The target was a PPM-type phosphatase domain-containing protein.

Target sequence: MGIQIDSFIGNRLSNEDYADVFINQQQQLMAVLCDGMGGHNGGEVASRQAVEQLGDLWKTTEITNQDELTSWITTSINRVNAAIYQAGLEQSDLAGMGTTLVAMFCLEKTIIIANVGDSRAYIVNRQHQVEQITEDHSYAHELFLRGEITKQEELNHQQRHMLTRSLGVGRTIEVDLFQKDLTDIRYVFLCSDGLSNNLSESEIVSILNQDTYSKAEKSQALIDQSYKNGSNDNISIVLMDMDQMQEGGS

Starting nanobody, numbered sequentially along the chain: QVQLVETGGGLVQPGGSLRLSCTASGFTFSNFDMYWVRQAPGKGLEWLSGIRGSDGETSYARSVKGRFTISRDNAKNTLYLQMNSLQPDDTAVYFCVKAIVYSEDRYFLDYWGQGTQVTVSS

Co-folded model of the target and the binder:
Amino acid sequence: MGIQIDSFIGNRLSNEDYADVFINQQQQLMAVLCDGMGGHNGGEVASRQAVEQLGDLWKTTEITNQDELTSWITTSINRVNAAIYQAGLEQSDLAGMGTTLVAMFCLEKTIIIANVGDSRAYIVNRQHQVEQITEDHSYAHELFLRGEITKQEELNHQQRHMLTRSLGVGRTIEVDLFQKDLTDIRYVFLCSDGLSNNLSESEIVSILNQDTYSKAEKSQALIDQSYKNGSNDNISIVLMDMDQMQEGGS
Amino acid sequence: QVQLVETGGGLVQPGGSLRLSCTASGFTFSNFDMYWVRQAPGKGLEWLSGIRGSDGETSYARSVKGRFTISRDNAKNTLYLQMNSLQPDDTAVYFCVKAIVYSEDRYFLDYWGQGTQVTVSS
């Protein structure tokens, strides 16, 4: 299998990140990572519910084209959103629970990325260039996109932790979708902000280019470097090596 | 059922003052952090000020610090924004907002009032 999933609790009392990979009826891959939020274990409940329910829906599908996939993604994530929202209404311990969601859907020659929140998806091409595919749903990032602050000011903004979207908090949710051609792509990875807030692009490239590291060692090295750089959060990654996906069974 | 009702908006001349009020119901007001946010015509949302439920600690955006004062009266379930030295750029709809705070690392603006219009014009 060309996929590695790693999750580290870090300096938190619980790990509210959750990630998994699912195959549907046509052997099409979905990878998903959720970073849960909420007191009284609400974050753990929300992230696990999001991953497992979306996975259960994916397992029963037969996707024939990209438009069908796009419609399925939007509909299915809104169904999961509604279920988490309803659970928060029914149990006071879970009130206000929510989660990020970032997911990758593999088609033959393309991927589709779905995003809600500030977890991220990245691609790394064969020229060792890193691209963040997703745009964070945060107030500070909106200010950056509006041209009101610089990138450095975004990173240090007093309100950098204010989310503008969170799965399961409202009755409906707007999902961002991105399409990327798989030509020339070596890696795709999904991560929680515990990883991305504490790694530079040069560090990511340096670790992924270490030819003596296995996929598992690369994944662990990214987590370890993020923690060494001062991450105070749960740290999770789904790392996909596109060369090993094509080799059929690694 | 959460409800937030803003009052106190209106028309004021440059240099003038207004006091906004927001009456809250449907939740234990003192347990929650509260915020003021505004949206000028054709602009994105701008966070202005927050006040913590537990200890009343306040925070302000640079654009309003020194001119605006946030306060709360937990006995009356009411949030206030005193706005002084108003300028035409302060023209906007002003929203009272309840937050969900997940941890010191993250929060989400959960419930928004309908807003009250403030217009600063000579």
């Amino acid at each position: 299998m060309g996929i590695q999933i790693d999750s580290f609790i870090g300096n938190r009392l619980s790990n509210e990140d959750y990630a998994d990979v699912f195959i549907n009826q046509q052997q099409q891959l979905m990878a998903v990572l959720c970073d849960g939020m909420g007191g009284h274990n609400g974050g753990e409940v929300a992230s696990r519910q999001a991953v497992e329910q979306l996975g259960d829906l994916w397992k029963t599908t037969e996707i024939t084209n990209q438009d069908e996939l796009t419609s399925w993604i939007t509909t299915s994530i809104n169904r999961v959103n509604a279920a988490i929202y309803q659970a928060g209404l029914e149990q006071s311990d879970l009130a206000g629970m929510g989660t990020t969601l970032v997911a990758m859907f593999c088609l033959e020659k393309t991927i589709i990325i779905a995003n809600v929140g500030d977890s991220r998806a990245y691609i790394v091409n064969r020229q060792h260039q890193v691209e963040q595919i997703t745009e964070d749903h945060s107030y500070a990032h909106e200010l950056f996109l509006r041209g009101e602050i610089t990138k450095q000011e975004e990173l240090n903004h007093q309100q950098r932790h204010m989310l503008t979207r969170s799965l399961g908090v409202g009755r409906t949710i707007e999902v961002d979708l991105f399409q990327k051609d798989l030509t020339d792509i070596r890696y795709v990875f999904l991560c929680s902000d515990g990883l991305s807030n504490n790694l530079s692009e040069s560090e990511i490239v340096s670790i992924l280019n270490q030819d003596t590291y296995s996929k598992a060692e690369k994944s662990q090295a990214l987590i370890d470097q993020s923690y060494k750089n001062g991450s105070n959060d749960n740290i999770s990654i789904v790392l996909m090596d596109m060369d090993q996906m094509q080799e059929g069974g690694s | 059922q959460v409800q937030l009702v803003e009052t106190g908006g209106g028309l004021v001349q440059p240099g003038g003052s207004l006091r906004l009020s927001c009456t809250a119901s449907g939740f234990t007001f003192s347990n929650f952090d509260m915020y003021w946010v505004r949206q000028a015509p054709g602009k994105g949302l701008e966070w202005l000020s927050g006040i913590r439920g537990s200890d009343g600690e306040t925070s302000y955006a640079r654009s309003v610090k020194g001119r605006f004062t946030i306060s709360r009266d937990n006995a009356k379930n009411t949030l206030y924004l005193q706005m002084n030295s108003l300028q035409p750029d302060d023209t906007a709809v002003y929203f009272c907002v309840k937050a969900i705070v997940y941890s010191e690392d993250r929060y989400f603006l959960d419930y928004w009032g309908q807003g009250t219009q403030v217009t600063v014009s000579s």

All structures and binding outcomes described here were computed, and none was measured experimentally.

## Candidate 1: R106T and Y107E

Following R106T and Y107E in the binder's CDR3, predicted binding was greatly reduced. R106 had formed salt bridges with target D35, D118 and D193, while Y107 had hydrogen-bonded to target Q159 and paired its backbone with H161 and L163. The candidate could not be placed reliably. Removing a positive charge from an acidic site while adding a negative one next door was a plausible cause, and the starting design remained the incumbent.

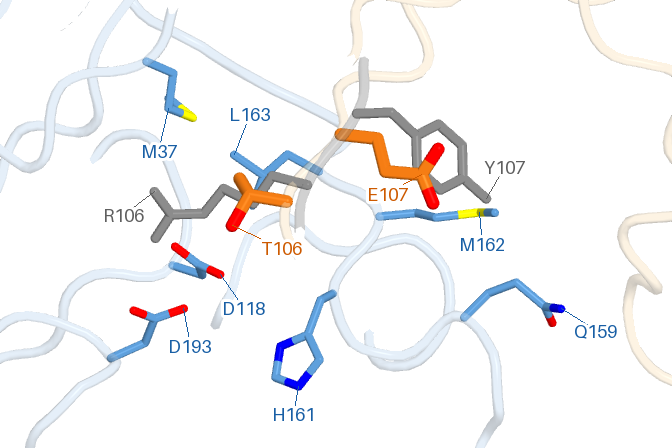
R106T and Y107E are shown with target D118, Q159, H161 and D193, with old side chains gray, new ones orange and target residues blue. In every panel, a dashed line is a polar contact in that particular model; the text counts only contacts that most of the models share.

## Candidate 2: I100Q and R106I

For the I100Q and R106I candidate, the predicted result was a large loss relative to the incumbent. In CDR3, I100 had rested against target G96. No dependable binding mode emerged. Isoleucine could not reproduce the salt bridges of R106, although the polar glutamine may also have contributed.

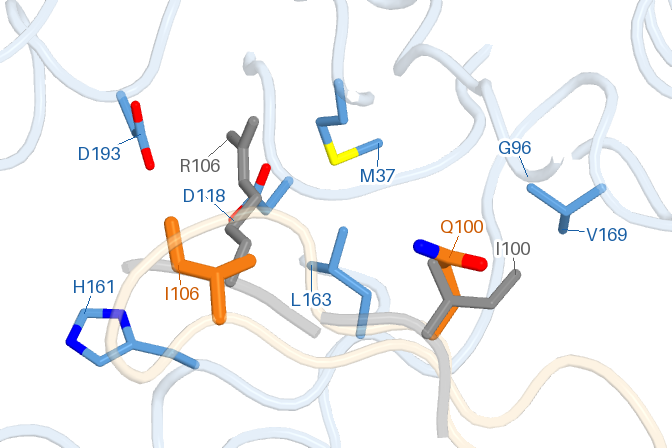
I100Q and R106I are shown with target G96, D118 and D193.

## Candidate 3: D33N and F108I

The predicted effect of D33N and F108I was an improvement, and both were carried forward. Binder position 33, in CDR1, made no persistent contact before or after. In CDR3, I108 retained the packing against target L163, R165, S166 and V169 but lost that against T164. The smaller, branched side chain may have fitted better, or removing the CDR1 charge may have helped; the contacts did not distinguish these possibilities.

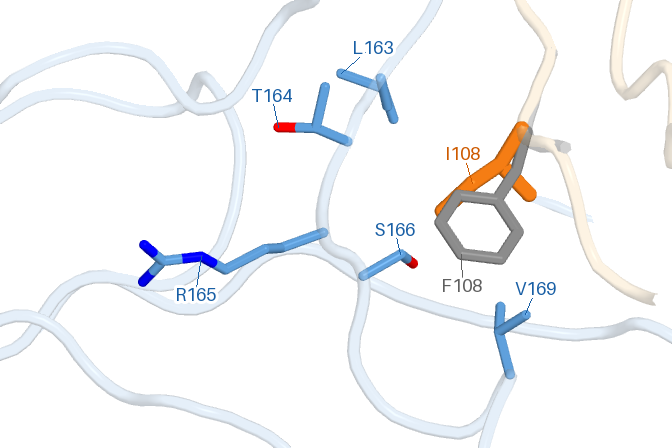
F108I is shown with target L163, T164, R165, S166 and V169.

## Candidate 4: Y102N, R106Q and Y111A

With Y102N, R106Q and Y111A, all in CDR3, the modelled interaction lost much of its strength. Y102 had packed against target M37 and G38 and hydrogen-bonded to the G96 backbone, whereas Y111 had only grazed target Y85. The candidate's placement was uncertain, perhaps because it lacked both the ring at 102 and the charge at 106.

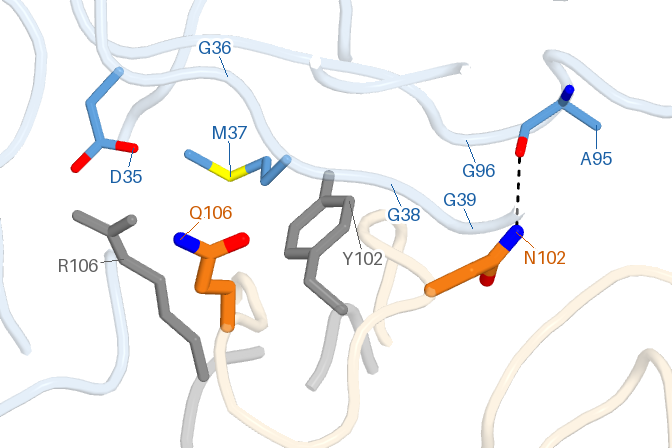
Y102N and R106Q are shown with target D35, M37, G38 and G96.

## Candidate 5: R106H and I108R

With R106H and I108R, predicted binding deteriorated sharply, and no reliable complex was obtained. Histidine, short and mostly neutral, was probably a poor partner for the target aspartates. Arginine at 108 also introduced a positive charge where isoleucine had lain against target L163, V169 and the like-charged R165.

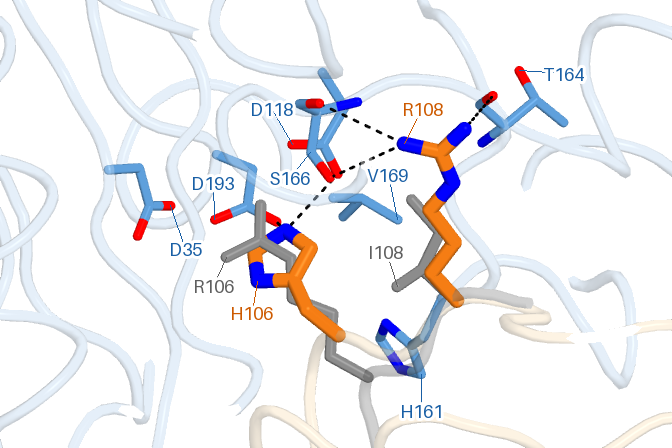
R106H and I108R are shown with target D35, D118, V169 and D193.

## Candidate 6: D105L and Y107L

The binder carrying D105L and Y107L was predicted to underperform the incumbent by a wide margin. Both original CDR3 residues had packed against target H161, and Y107 also against M162. Their replacements could not be positioned with confidence. Leucine offered neither an aromatic ring nor a polar group, suggesting that hydrophobicity alone did not suffice here.

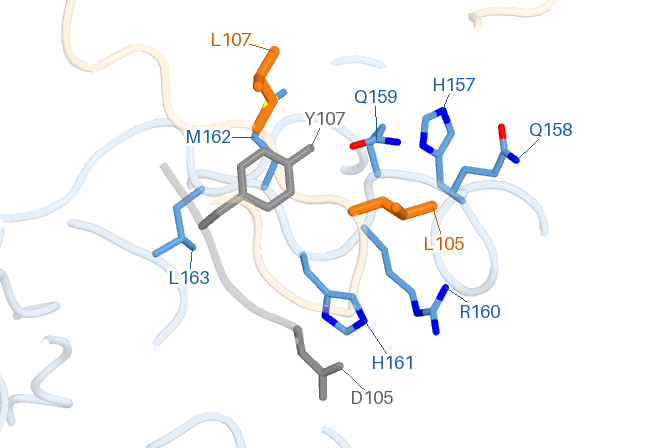
D105L and Y107L, laid onto the earlier design's pose, are shown with target Q159, H161 and M162.

## Candidate 7: Y102N and I108S

Following Y102N and I108S, predicted binding fell steeply. No trustworthy pose was found even though R106 was retained. Both replacements were smaller and polar, and probably gave up packing, against target M37 and G38 at binder position 102 and against L163 and V169 at position 108.

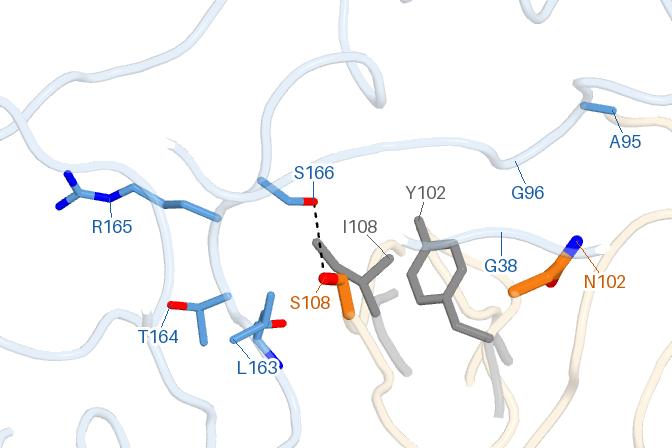
Y102N and I108S are shown with target G38, G96, L163 and R165.

## Candidate 8: S59H, D105E and Y107H

For S59H, D105E and Y107H, the computed result was a heavy loss. S59, in CDR2, had only brushed target Q159, while D105 and Y107 had both met target H161. The new contacts were unresolved. Larger side chains at 59 and 105 may have crowded this target loop, or the smaller ring at 107 may have covered it poorly.

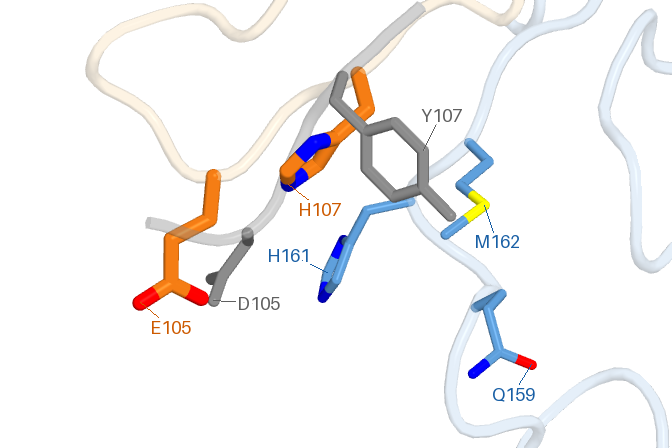
D105E and Y107H are shown with target Q159, H161 and M162.

## Candidate 9: D105N and R106Q

The effect of D105N and R106Q was a large reduction in predicted binding, with no credible placement. Asparagine preserved the size of D105, but glutamine lacked the reach and charge of arginine. Loss of the salt bridges was therefore the likelier explanation, although the substitutions were not separated.

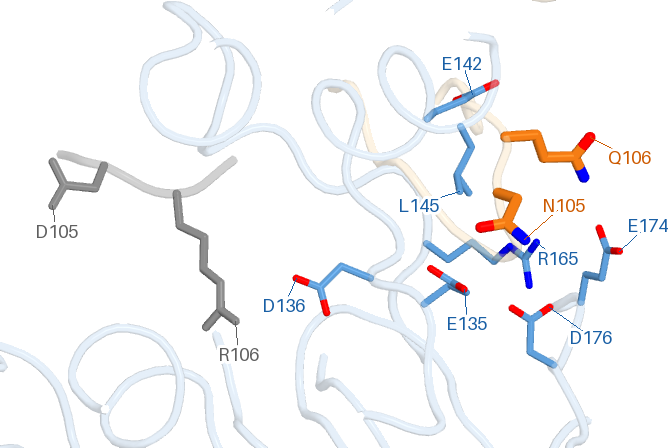
D105N and R106Q, laid onto the earlier design's pose, are shown with target E135, D136, E142 and R165.

## Candidate 10: S59T and Y102I

The modelled interaction of the S59T and Y102I candidate was far weaker than the incumbent's. T59 merely skimmed target Q158 and Q159, and I102 kept none of the tyrosine's contacts with M37, G38 and G96. Binder R106 also lost its packing against M37. New packing and a salt bridge between binder E104 and target R12 evidently did not compensate, suggesting that the tyrosine helped to seat CDR3.

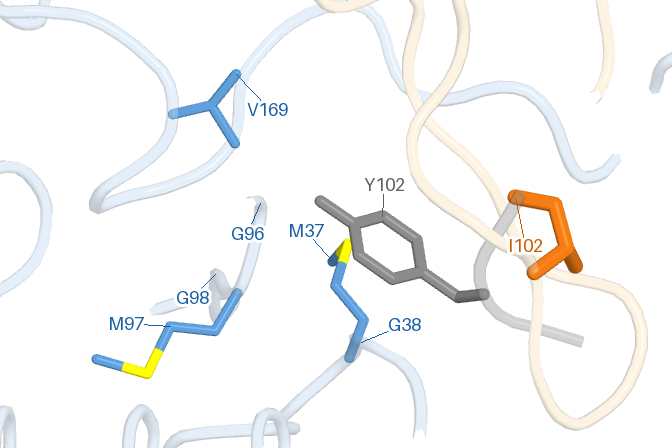
Y102I is shown with target M37, G38 and G96.

## Candidate 11: V101T and Y111R

With V101T and Y111R in CDR3, predicted binding improved, and this candidate became the incumbent. Neither valine nor threonine at 101 contacted the target consistently. R111 formed a hydrogen bond to target Y85, which the tyrosine had scarcely reached. The long, flexible donor may have helped, but an indirect effect of T101 on the loop was also possible.

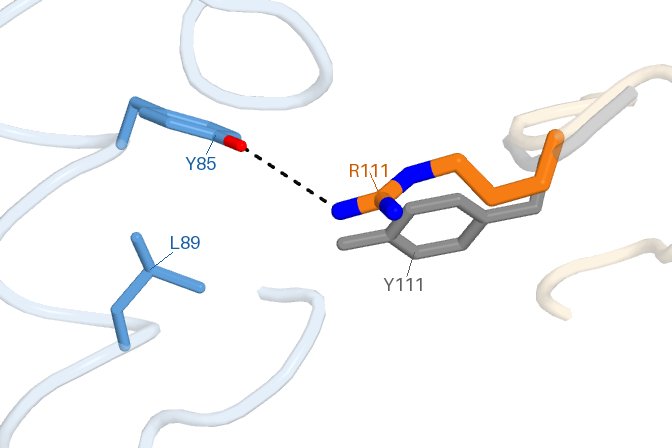
Y111R is shown with target Y85 and L89.

## Candidate 12: S59T and R111N

The binder carrying S59T and R111N was predicted to perform much like the incumbent, which was retained. Position 59 stayed in marginal contact with target Q158 and Q159, and N111 lost the bond to Y85. Packing of binder W47 against target M162 also disappeared, as did a backbone hydrogen bond between binder D105 and target H161. These contacts thus appeared dispensable, unless T59 offset their loss.

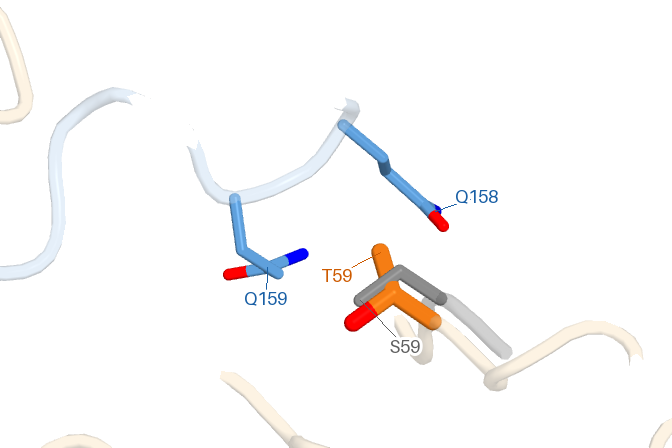
S59T is shown with target Q158 and Q159.

## Candidate 13: Y102M and R106L

Following Y102M and R106L, predicted binding was severely reduced, and the complex was poorly defined. Both side chains could in principle pack against target M37, but neither could supply the hydrogen bond to G96 or the salt bridges, which probably explained the loss.

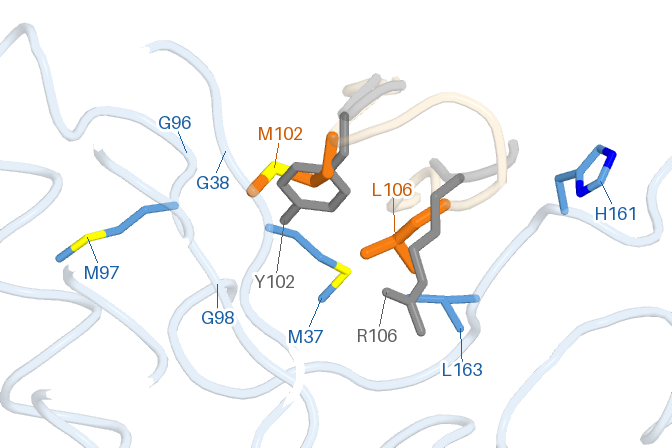
Y102M and R106L, laid onto the earlier design's pose, are shown with target M37, G38 and G96.

## Candidate 14: G53A, E104N and L109F

For G53A, E104N and L109F, the predicted result was a gain over the incumbent, and all three were kept. Position 53, in CDR2, still made no stable contact. In CDR3, N104 lightly touched target R12 and D233 as well as H161, and F109 replaced leucine against target M162. As in candidate 12, the W47 contact with M162 and the D105 hydrogen bond were lost. Aromatic rings often pack well against methionine, but the gain could not be assigned to F109 alone.

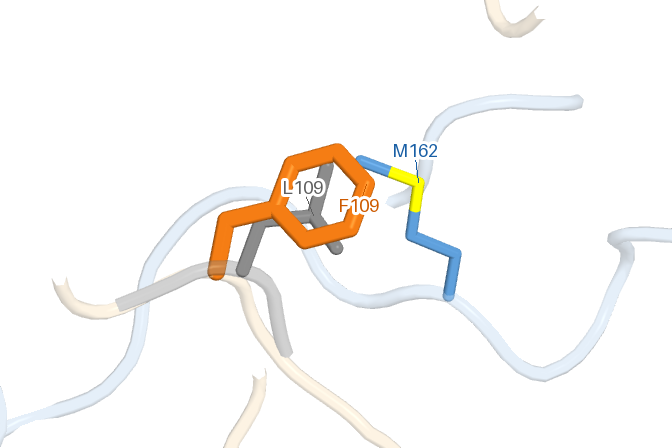
L109F is shown with target M162.

## Candidate 15: Y107H and R111E

The effect of Y107H and R111E was a large reduction in predicted binding. H107 kept the hydrogen bonds to target Q159, H161 and L163 and the packing against M162, but no longer packed against H161. E111 lost contact with target Y85. Because candidate 12 had tolerated that loss, the reduced packing at 107 or the charge reversal at 111 seemed the likelier cause.

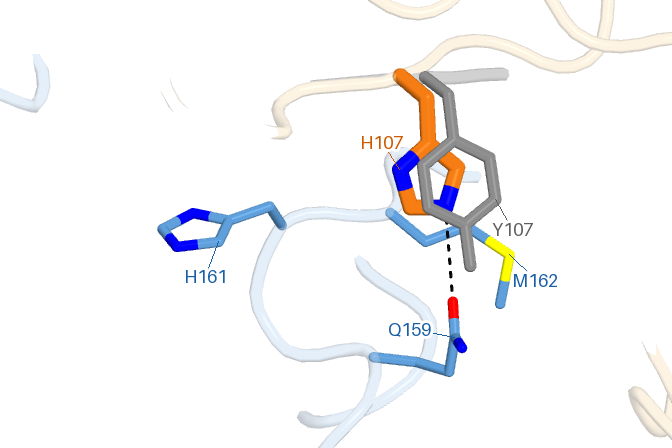
Y107H is shown with target Q159, H161 and M162.

## The resulting design and the target's preferences

Candidate 14 was the best overall, combining D33N, G53A, V101T, E104N, F108I, L109F and Y111R. Its interface was modelled with confidence, and its predicted binding far exceeded that of the starting nanobody.

Final sequence: QVQLVETGGGLVQPGGSLRLSCTASGFTFSNFNMYWVRQAPGKGLEWLSGIRASDGETSYARSVKGRFTISRDNAKNTLYLQMNSLQPDDTAVYFCVKAITYSNDRYIFDRWGQGTQVTVSS

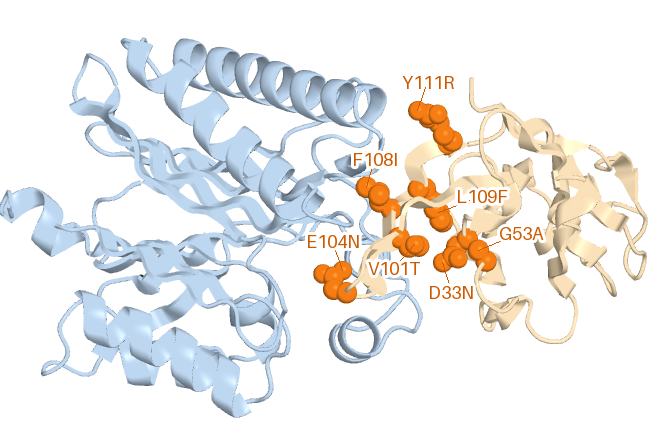
The final complex is shown with the target pale blue, the binder pale orange and the substituted side chains as orange spheres.

The predictions favored a binder anchored through CDR3, with arginine at 106 against target D35, D118 and D193, tyrosine at 102 against M37, G38 and G96, and tyrosine at 107 along the target loop from Q159 to L163. Hydrophobic residues suited the next positions, with isoleucine at 108 against target L163 and V169 and phenylalanine at 109 against M162 in the best design. Binder framework residues L45 and W47, never varied, added backbone hydrogen bonds to target R146 and Y139. Position 111 accommodated arginine or asparagine.

The predictions disfavored every candidate that replaced Y102, R106 or Y107. Polar or charged residues at 108 and glutamate at 111 were also suspect, but appeared only alongside such replacements. Since no substitution was tested alone, each of these preferences remained an inference.